Student: What is the starting design, and how does it sit? The target is a peptidyl-prolyl cis-trans isomerase from Phycisphaerae: METAVAYPQAIIETDKGTITVELWDDVAPNHVKNMLDLGAKGFYDGLGFHRILDNFVIQGGCPNTKEGANGMPGTGGPGYNVNAEFNDKQHEEGVLSMARSADPNSAGSQFFICLSRGGCQHLDGEYTAFGKVIDGMDVVEAIAGVKKDGNGFPEGEMPRMTGGIKAVETA
The binder is a nanobody, numbered sequentially along its chain: QVQLVESGGGLVQAGGSLRLSCAASGFTLRFFDTYWYRQAPGKEREWVAAILFMDINREYADSVKGRFTISRDNAKNTVYLQMNSLKPEDTAVYYCYVKGGGDYWGQGTQVTVSA

The two are predicted to dock like this:
Amino acid sequence: METAVAYPQAIIETDKGTITVELWDDVAPNHVKNMLDLGAKGFYDGLGFHRILDNFVIQGGCPNTKEGANGMPGTGGPGYNVNAEFNDKQHEEGVLSMARSADPNSAGSQFFICLSRGGCQHLDGEYTAFGKVIDGMDVVEAIAGVKKDGNGFPEGEMPRMTGGIKAVETA
Amino acid sequence: QVQLVESGGGLVQAGGSLRLSCAASGFTLRFFDTYWYRQAPGKEREWVAAILFMDINREYADSVKGRFTISRDNAKNTVYLQMNSLKPEDTAVYYCYVKGGGDYWGQGTQVTVSA
């Protein structure tokens, strides 16, 4: 007799509020484990959303976005790669998906949250979708609404994961 | 209708420069990953450079690193490949490629580098 297990959940604590996500560990187990492991060691604490593209994505999780970092935002990661876990989940509004370089097996720590299906549908099967927002989409929209330059870089205070990413403890 | 049109190829002496363009219609390149590939006579198509939708991520094959620069002009919906210090082994047909929901290739532009 198999025990049904609900998807693990995490909270992303930002300076604009809390985002609750479910994480699809059946289709992207290594991506889910990676986010939770990095969150548990405080890797995401204080990291920003450095690229915000209207009707497309908000992107964050680069260590070079931390206050005082020397590298260019978007170029950093955790020092290792996570292999692609492409799957049949569609990139719908609120879906979490993993940033990568041209090598499909180059994901690190950076992720993005989809702002619309129409803007993101071409990402299906090309990027690893690994979760979705289940509460706090209004927070995602607040992050997306900040003033940004023509390249999507925030012009004022960069929205930040001030409390990092934390697994939701179950009873 | 999705279309990619390369231009800027030609004949150039070794040590010279060319700038290739890939103009897109039917989609917004800013939201897509764009690649340059090349194919020399009798060889397999090889990856040259990439610019991902994340804008800051620009990547190059080792054989062209430091000599070629990929860029994107979002207002013109066009990706460029600036090729400097050209060598005879850079002679190839250069293809623009966009990945997303399918495989979209341009028709290619010939680059010939004479000794």
């Amino acid at each position: 007799m198999e025990t049904a297990v609900a998807y693990p959940q995490a909270i992303i604590e930002t300076d604009k509020g809390t985002i609750t996500v479910e994480l699809w560990d059946d289709v992207a187990p290594n991506h889910v484990k990676n986010m939770l492991d990095l969150g548990a060691k405080g890797f995401y604490d204080g990291l920003g959303f450095h690229r915000i593209l209207d009707n497309f994505v908000i992107q964050g999780g680069c260590p070079n976005t931390k206050e005082g970092a020397n590298g260019m935002p978007g170029t950093g990661g955790p020092g290792y790669n996570v292999n692609a876990e492409f799957n049949d989940k569609q990139h719908e509004e609120g879906v979490l998906s993993m940033a990568r370089s041209a090598d499909p097996n180059s994901a690190g720590s950076q992720f993005f949250i989809c702002l619309s299906r129409g803007g993101c549908q071409h990402l299906d099967g090309e990027y690893t979708a690994f979760g979705k927002v289940i509460d706090g989409m209004d927070v995602v929209e607040a992050i997306a609404g900040v003033k940004k330059d023509g390249n999507g870089f925030p012009e004022g205070e960069m929205p930040r994961m001030t409390g990092g990413i934390k697994a939701v403890e179950t009873a | 209708q999705v279309q990619l049109v390369e231009s800027g190829g030609g004949l150039v002496q070794a040590g010279g420069s060319l700038r290739l363009s890939c103009a897109a219609s039917g989609f917004t390149l800013r939201f897509f990953d764009t690649y340059w590939y090349r194919q020399a006579p009798g060889k397999e198509r090889e990856w040259v450079a990439a610019i991902l939708f994340m804008d800051i991520n620009r990547e190059y094959a080792d054989s062209v690193k430091g000599r070629f620069t990929i860029s994107r002009d979002n207002a013109k919906n066009t990706v460029y490949l600036q090729m400097n210090s050209l060598k005879p082994e850079d002679t190839a047909v250069y293809y623009c490629y966009v990945k997303g929901g399918g495989d979209y290739w341009g028709q290619g532009t010939q680059v010939t580098v004479s000794a």

Tutor: Its CDR2 lies across the target's strands, with Phe53 against target Phe56, Phe112, Leu123 and Tyr127. CDR1 and CDR3 meet target His122. All structures and outcomes here are computed, not measured, so real binding may differ.

Student: What does Arg30Gly+Phe32Leu+Ile56Tyr do?

Tutor: It ranks worse and is dropped. In CDR1, Arg30 had hydrogen-bonded to target Gly150 and Phe32 had touched His122, while CDR2's Ile56 lay against a target loop. The mutant cannot be placed reliably, so the cause is unclear.

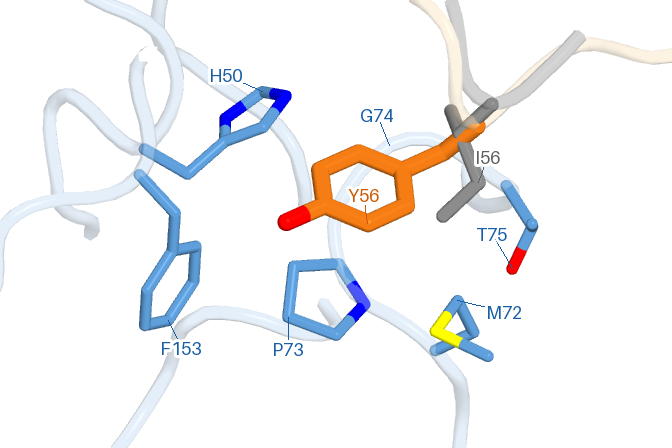
Ile56Tyr near target Met72, Gly74 and Thr75, with the old side chain gray, the new orange and target residues blue. These views use one predicted model apiece and draw its polar contacts as dashes; some don't hold up in repeat predictions, and the text doesn't count them.

Student: And Leu52Ile+Phe53Val?

Tutor: This outperforms the start in silico and becomes the best design so far. In CDR2, Ile52 keeps leucine's contacts with target Ser101 and Ala102. The smaller Val53 gives up target Phe112, Leu123 and Tyr127, while neighboring Met54 gains Phe56, Val57 and Phe112. Shrinking one side chain may let the next settle into this hydrophobic pocket.

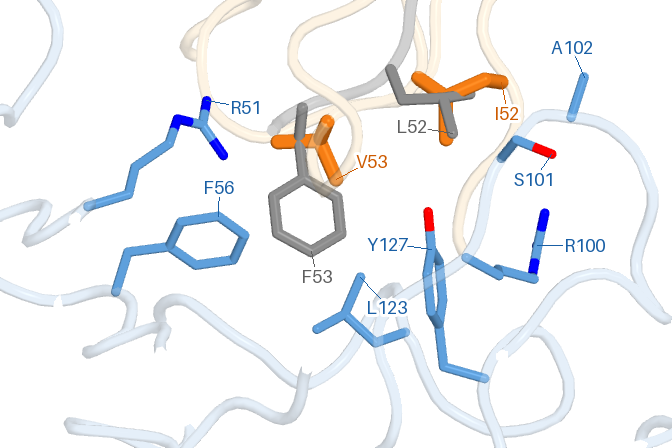
Leu52Ile+Phe53Val with target Phe56, Ser101, Ala102, Leu123 and Tyr127.

Student: What about Lys99Arg+Gly101Tyr?

Tutor: The ranking is about level, so neither CDR3 mutation is kept. Arginine, also positive, preserves the salt bridge to target Glu126. Tyr101 only grazes target Gln121 and His122, losing glycine's backbone hydrogen bond to His122.

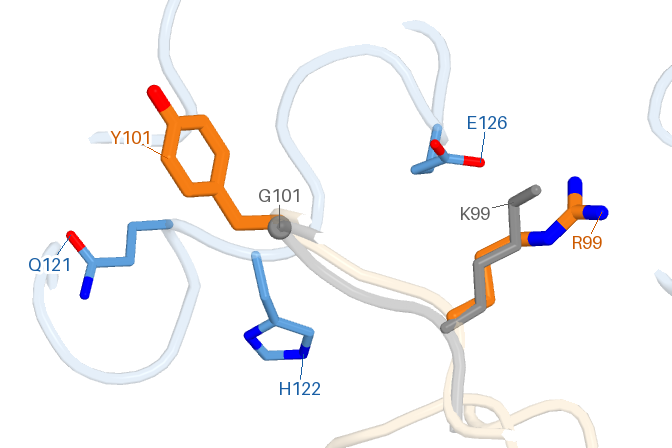
Lys99Arg+Gly101Tyr beside target Gln121, His122 and Glu126.

Student: How does Asp33Val+Asn57Leu fare?

Tutor: It ranks far worse and is discarded, with no dependable binding position. CDR1's Asp33 had a salt bridge to target Arg100 and a hydrogen bond to Tyr127, neither possible for a valine side chain. CDR2's Asn57 only brushed target Thr75, so losing aspartate seems the likelier cause.

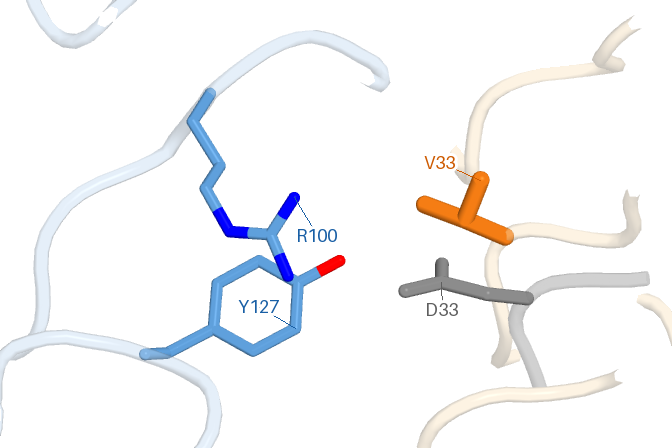
Asp33Val near target Arg100 and Tyr127.

Student: And Phe31Tyr+Ile56Asn?

Tutor: That ranks better, and both carry forward. Tyr31 in CDR1 adds packing against target Leu53 and a hydrogen bond to Asp54's backbone. Where isoleucine only packed, Asn56's amide hydrogen-bonds to target Arg51 and Pro73's backbone. Either mutation could supply the gain.

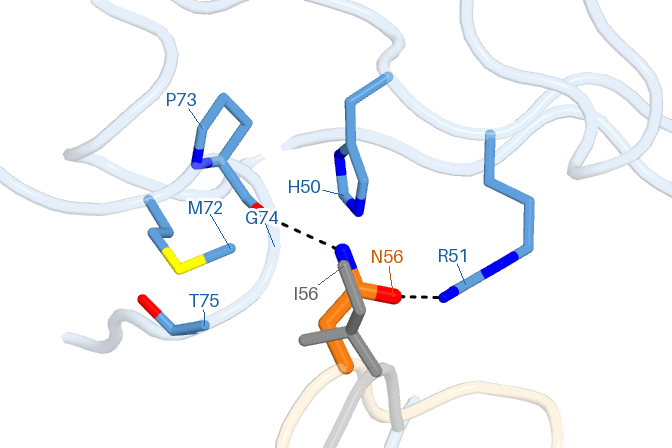
Ile56Asn among target Arg51, Pro73, Gly74 and Thr75.

Student: What happens with Tyr31Asn+Phe32Met+Met54Phe?

Tutor: It outperforms the best design so far in silico and replaces it. Phe54 keeps methionine's contacts and adds target Leu123, suggesting that the ring fills the pocket more fully. Asn31 loses tyrosine's extra contacts but holds target Phe56 and His122, and Met32 still touches His122. The trial cannot apportion credit.

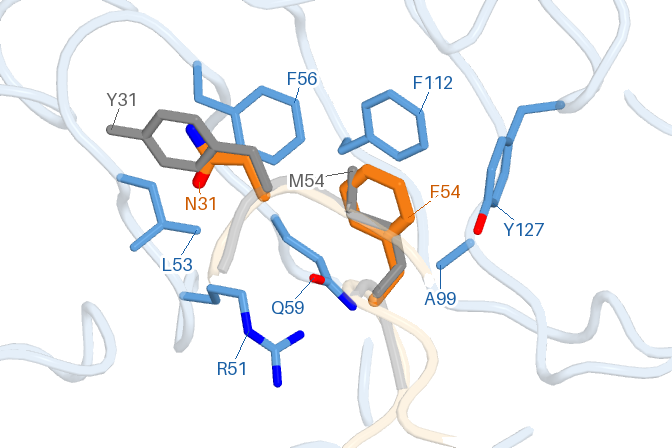
Met54Phe+Tyr31Asn with target Leu53, Phe56, Gln59, Phe112 and Tyr127.

Student: What about Tyr35Phe+Asp55Glu?

Tutor: The pair ranks far worse and is dropped. Neither residue at CDR1's position 35 steadily touches the target. In CDR2, the longer Glu55 reaches target Arg100 as well as Ser101, but binder Phe54 loses its backbone hydrogen bond to target Arg51, and two bonds to Gly150 go. The extra length may displace the loop.

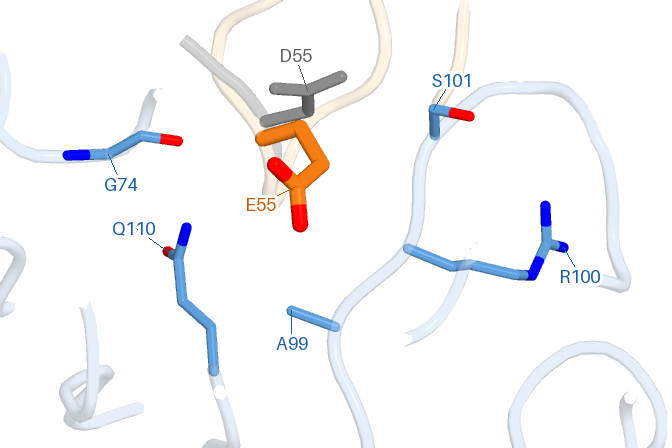
Asp55Glu beside target Arg100 and Ser101.

Student: And Asn31Tyr+Phe54Leu?

Tutor: It underperforms badly in silico, so neither stays. Tyr31 regains its earlier contacts, but Leu54 loses target Phe56, Val57, Ala99, Leu123 and Tyr127, plus the bond to Arg51. Leucine probably fills the pocket less well.

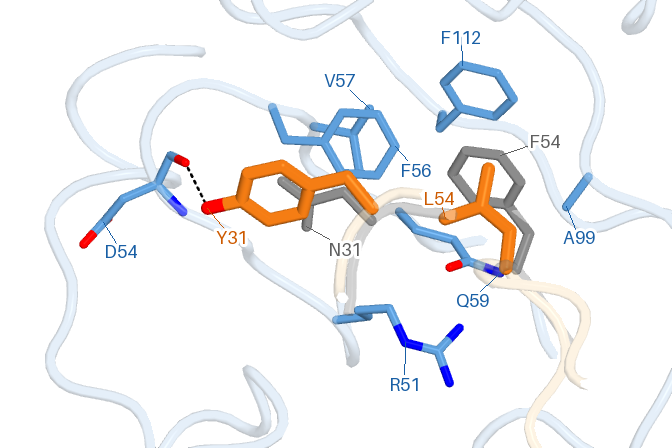
Phe54Leu+Asn31Tyr with target Asp54, Phe56, Gln59 and Phe112.

Student: How about Asn31Tyr+Gly100Asp?

Tutor: This ranks worse and is set aside. Tyr31 again reaches target Leu53 and Asp54, and CDR3's Asp100 rests against His122, which glycine only skimmed. These added contacts don't explain the decline.

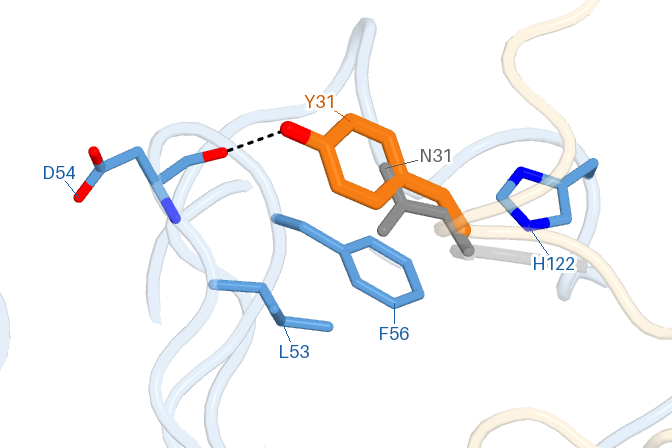
Asn31Tyr near target Leu53, Asp54, Phe56 and His122.

Student: And Asn31Tyr+Lys99Val?

Tutor: Far worse in rank, and not kept. Tyr31 adds target Leu53, while uncharged Val99 touches Glu126 without a salt bridge. Framework Asn74 also loses hydrogen bonds to target Gly150 and Asn151. The missing charge is a plausible cause.

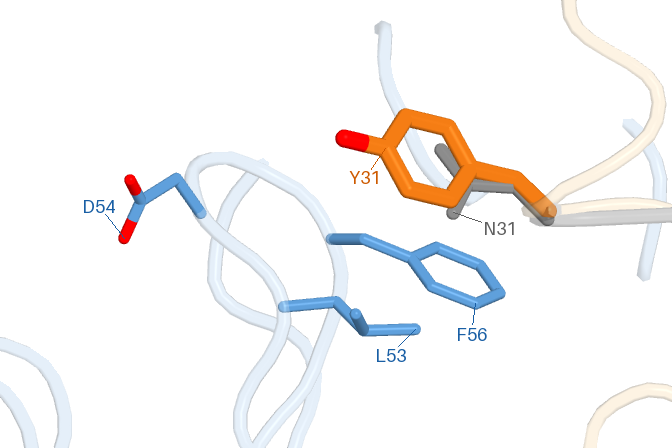
Asn31Tyr beside target Leu53, Asp54 and Phe56.

Student: What does Met32His+Phe54Leu do?

Tutor: It underperforms heavily in silico and is dropped. His32 touches target His122 as methionine did, whereas Leu54 retains only Gln59, Ala99 and Phe112. Suspicion again falls on leucine.

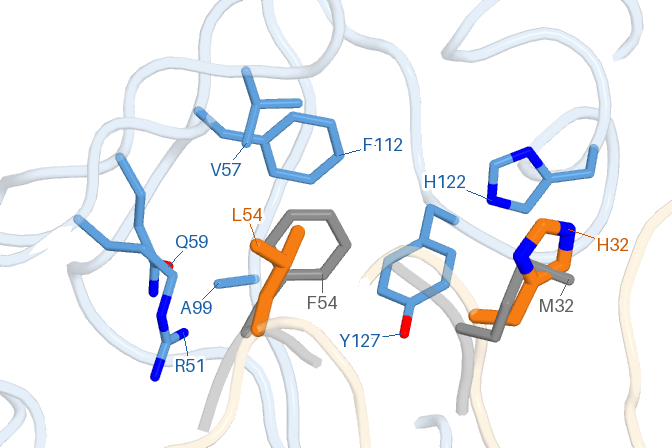
Phe54Leu+Met32His with target Gln59, Ala99, Phe112 and His122.

Student: And Phe54Leu+Asn56Phe?

Tutor: This too ranks far worse and is rejected. Leu54 has the same reduced contacts. The binder's Phe56 lies against target Met72, Gly74 and Thr75, but its ring cannot replace asparagine's hydrogen bonds.

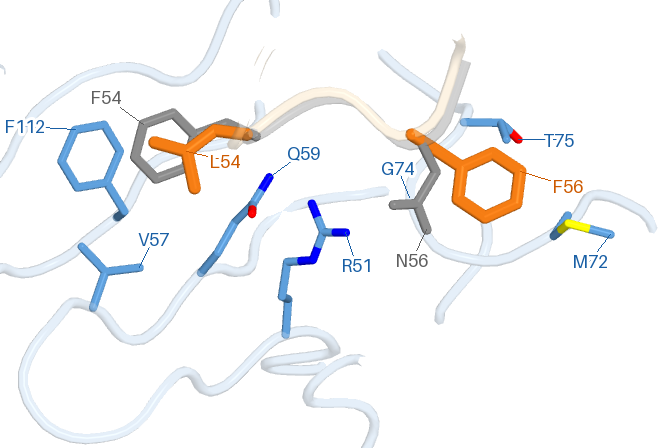
Phe54Leu+Asn56Phe with target Arg51, Met72, Gly74, Thr75 and Phe112.

Student: What about Met32His+Phe54Leu+Asp55Ala?

Tutor: It ranks much worse, so none stays. His32 keeps its contact, and small Ala55 scarcely reaches target Ser101. Here Leu54 does reach target Phe56, Leu123 and Tyr127, but lacks Val57, Ala99 and the Arg51 bond. Leucine seems unable to span the whole pocket.

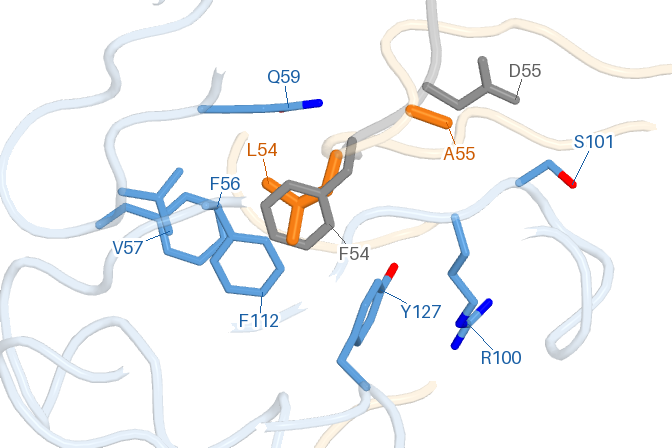
Phe54Leu+Asp55Ala near target Phe56, Ser101, Phe112 and Tyr127.

Student: And Met32His+Phe54Leu+Asn57Thr?

Tutor: In silico it underperforms by a wide margin and is discarded. His32 still meets target His122, and Leu54 keeps much of the packing but misses Val57 and Arg51. Thr57 leaves target Thr75, and binder Asn56 loses both hydrogen bonds, suggesting a shifted CDR2.

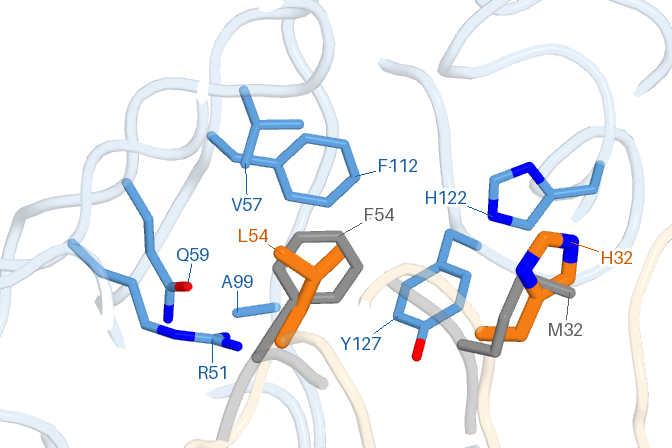
Phe54Leu+Met32His with target Arg51, Val57, Phe112, His122 and Tyr127.

Student: How does Ile52Thr+Asp55Glu+Lys99Leu fare?

Tutor: It ranks far worse and is dropped. Thr52 loses target Ser101, and Leu99 cannot form the Glu126 salt bridge. Glu55 spreads onto target Ala99 and Arg100, while binder Phe54 again loses its Arg51 bond. Any of these could contribute.

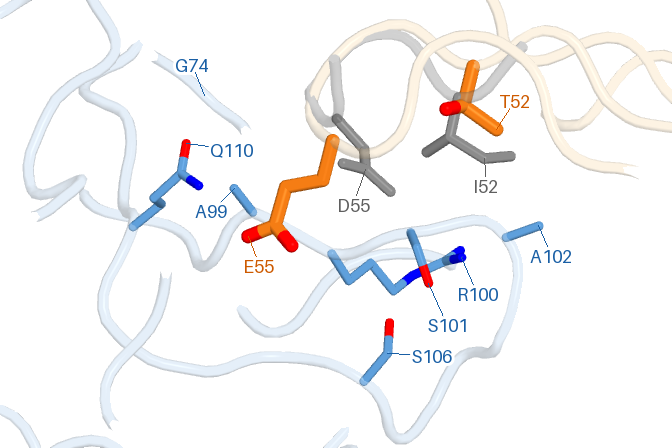
Asp55Glu+Ile52Thr beside target Ala99, Arg100, Ser101 and Ala102.

Student: Which design is best overall?

Tutor: The one carrying Phe31Asn+Phe32Met+Leu52Ile+Phe53Val+Met54Phe+Ile56Asn, which ranks far better than the start and has a confidently predicted interface: QVQLVESGGGLVQAGGSLRLSCAASGFTLRNMDTYWYRQAPGKEREWVAAIIVFDNNREYADSVKGRFTISRDNAKNTVYLQMNSLKPEDTAVYYCYVKGGGDYWGQGTQVTVSA

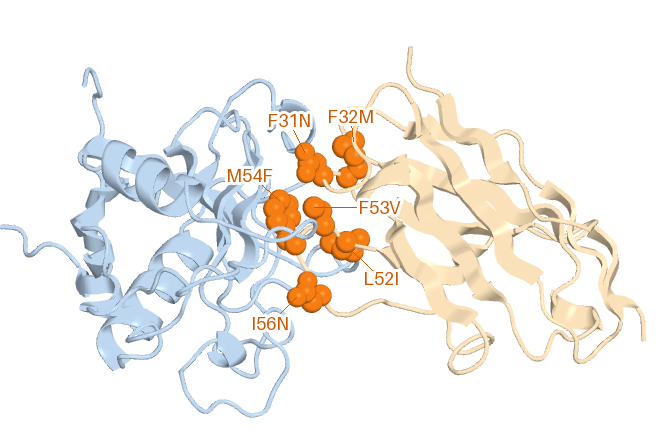
The final complex, target pale blue and binder pale orange, with changed side chains as orange spheres.

Student: So what does this target want from a binder?

Tutor: The predictions favor CDR2 as the anchor: phenylalanine at binder position 54 in the pocket lined by target Phe56, Phe112, Leu123 and Tyr127, preceded by hydrophobic Ile52 and compact Val53. Around it, they favor a hydrogen-bonding Asn56 toward target Arg51, Asp33 toward Tyr127, and a positive residue at 99 facing Glu126. Binder positions 31 and 32 support the target's His122 side, and Arg30 and Asn74 hold Gly150.

They disfavor leucine at 54, glutamate at 55, aromatic rings at 56, and hydrophobic replacements at 33 or 99. Since mutations always came in groups, each preference remains an inference.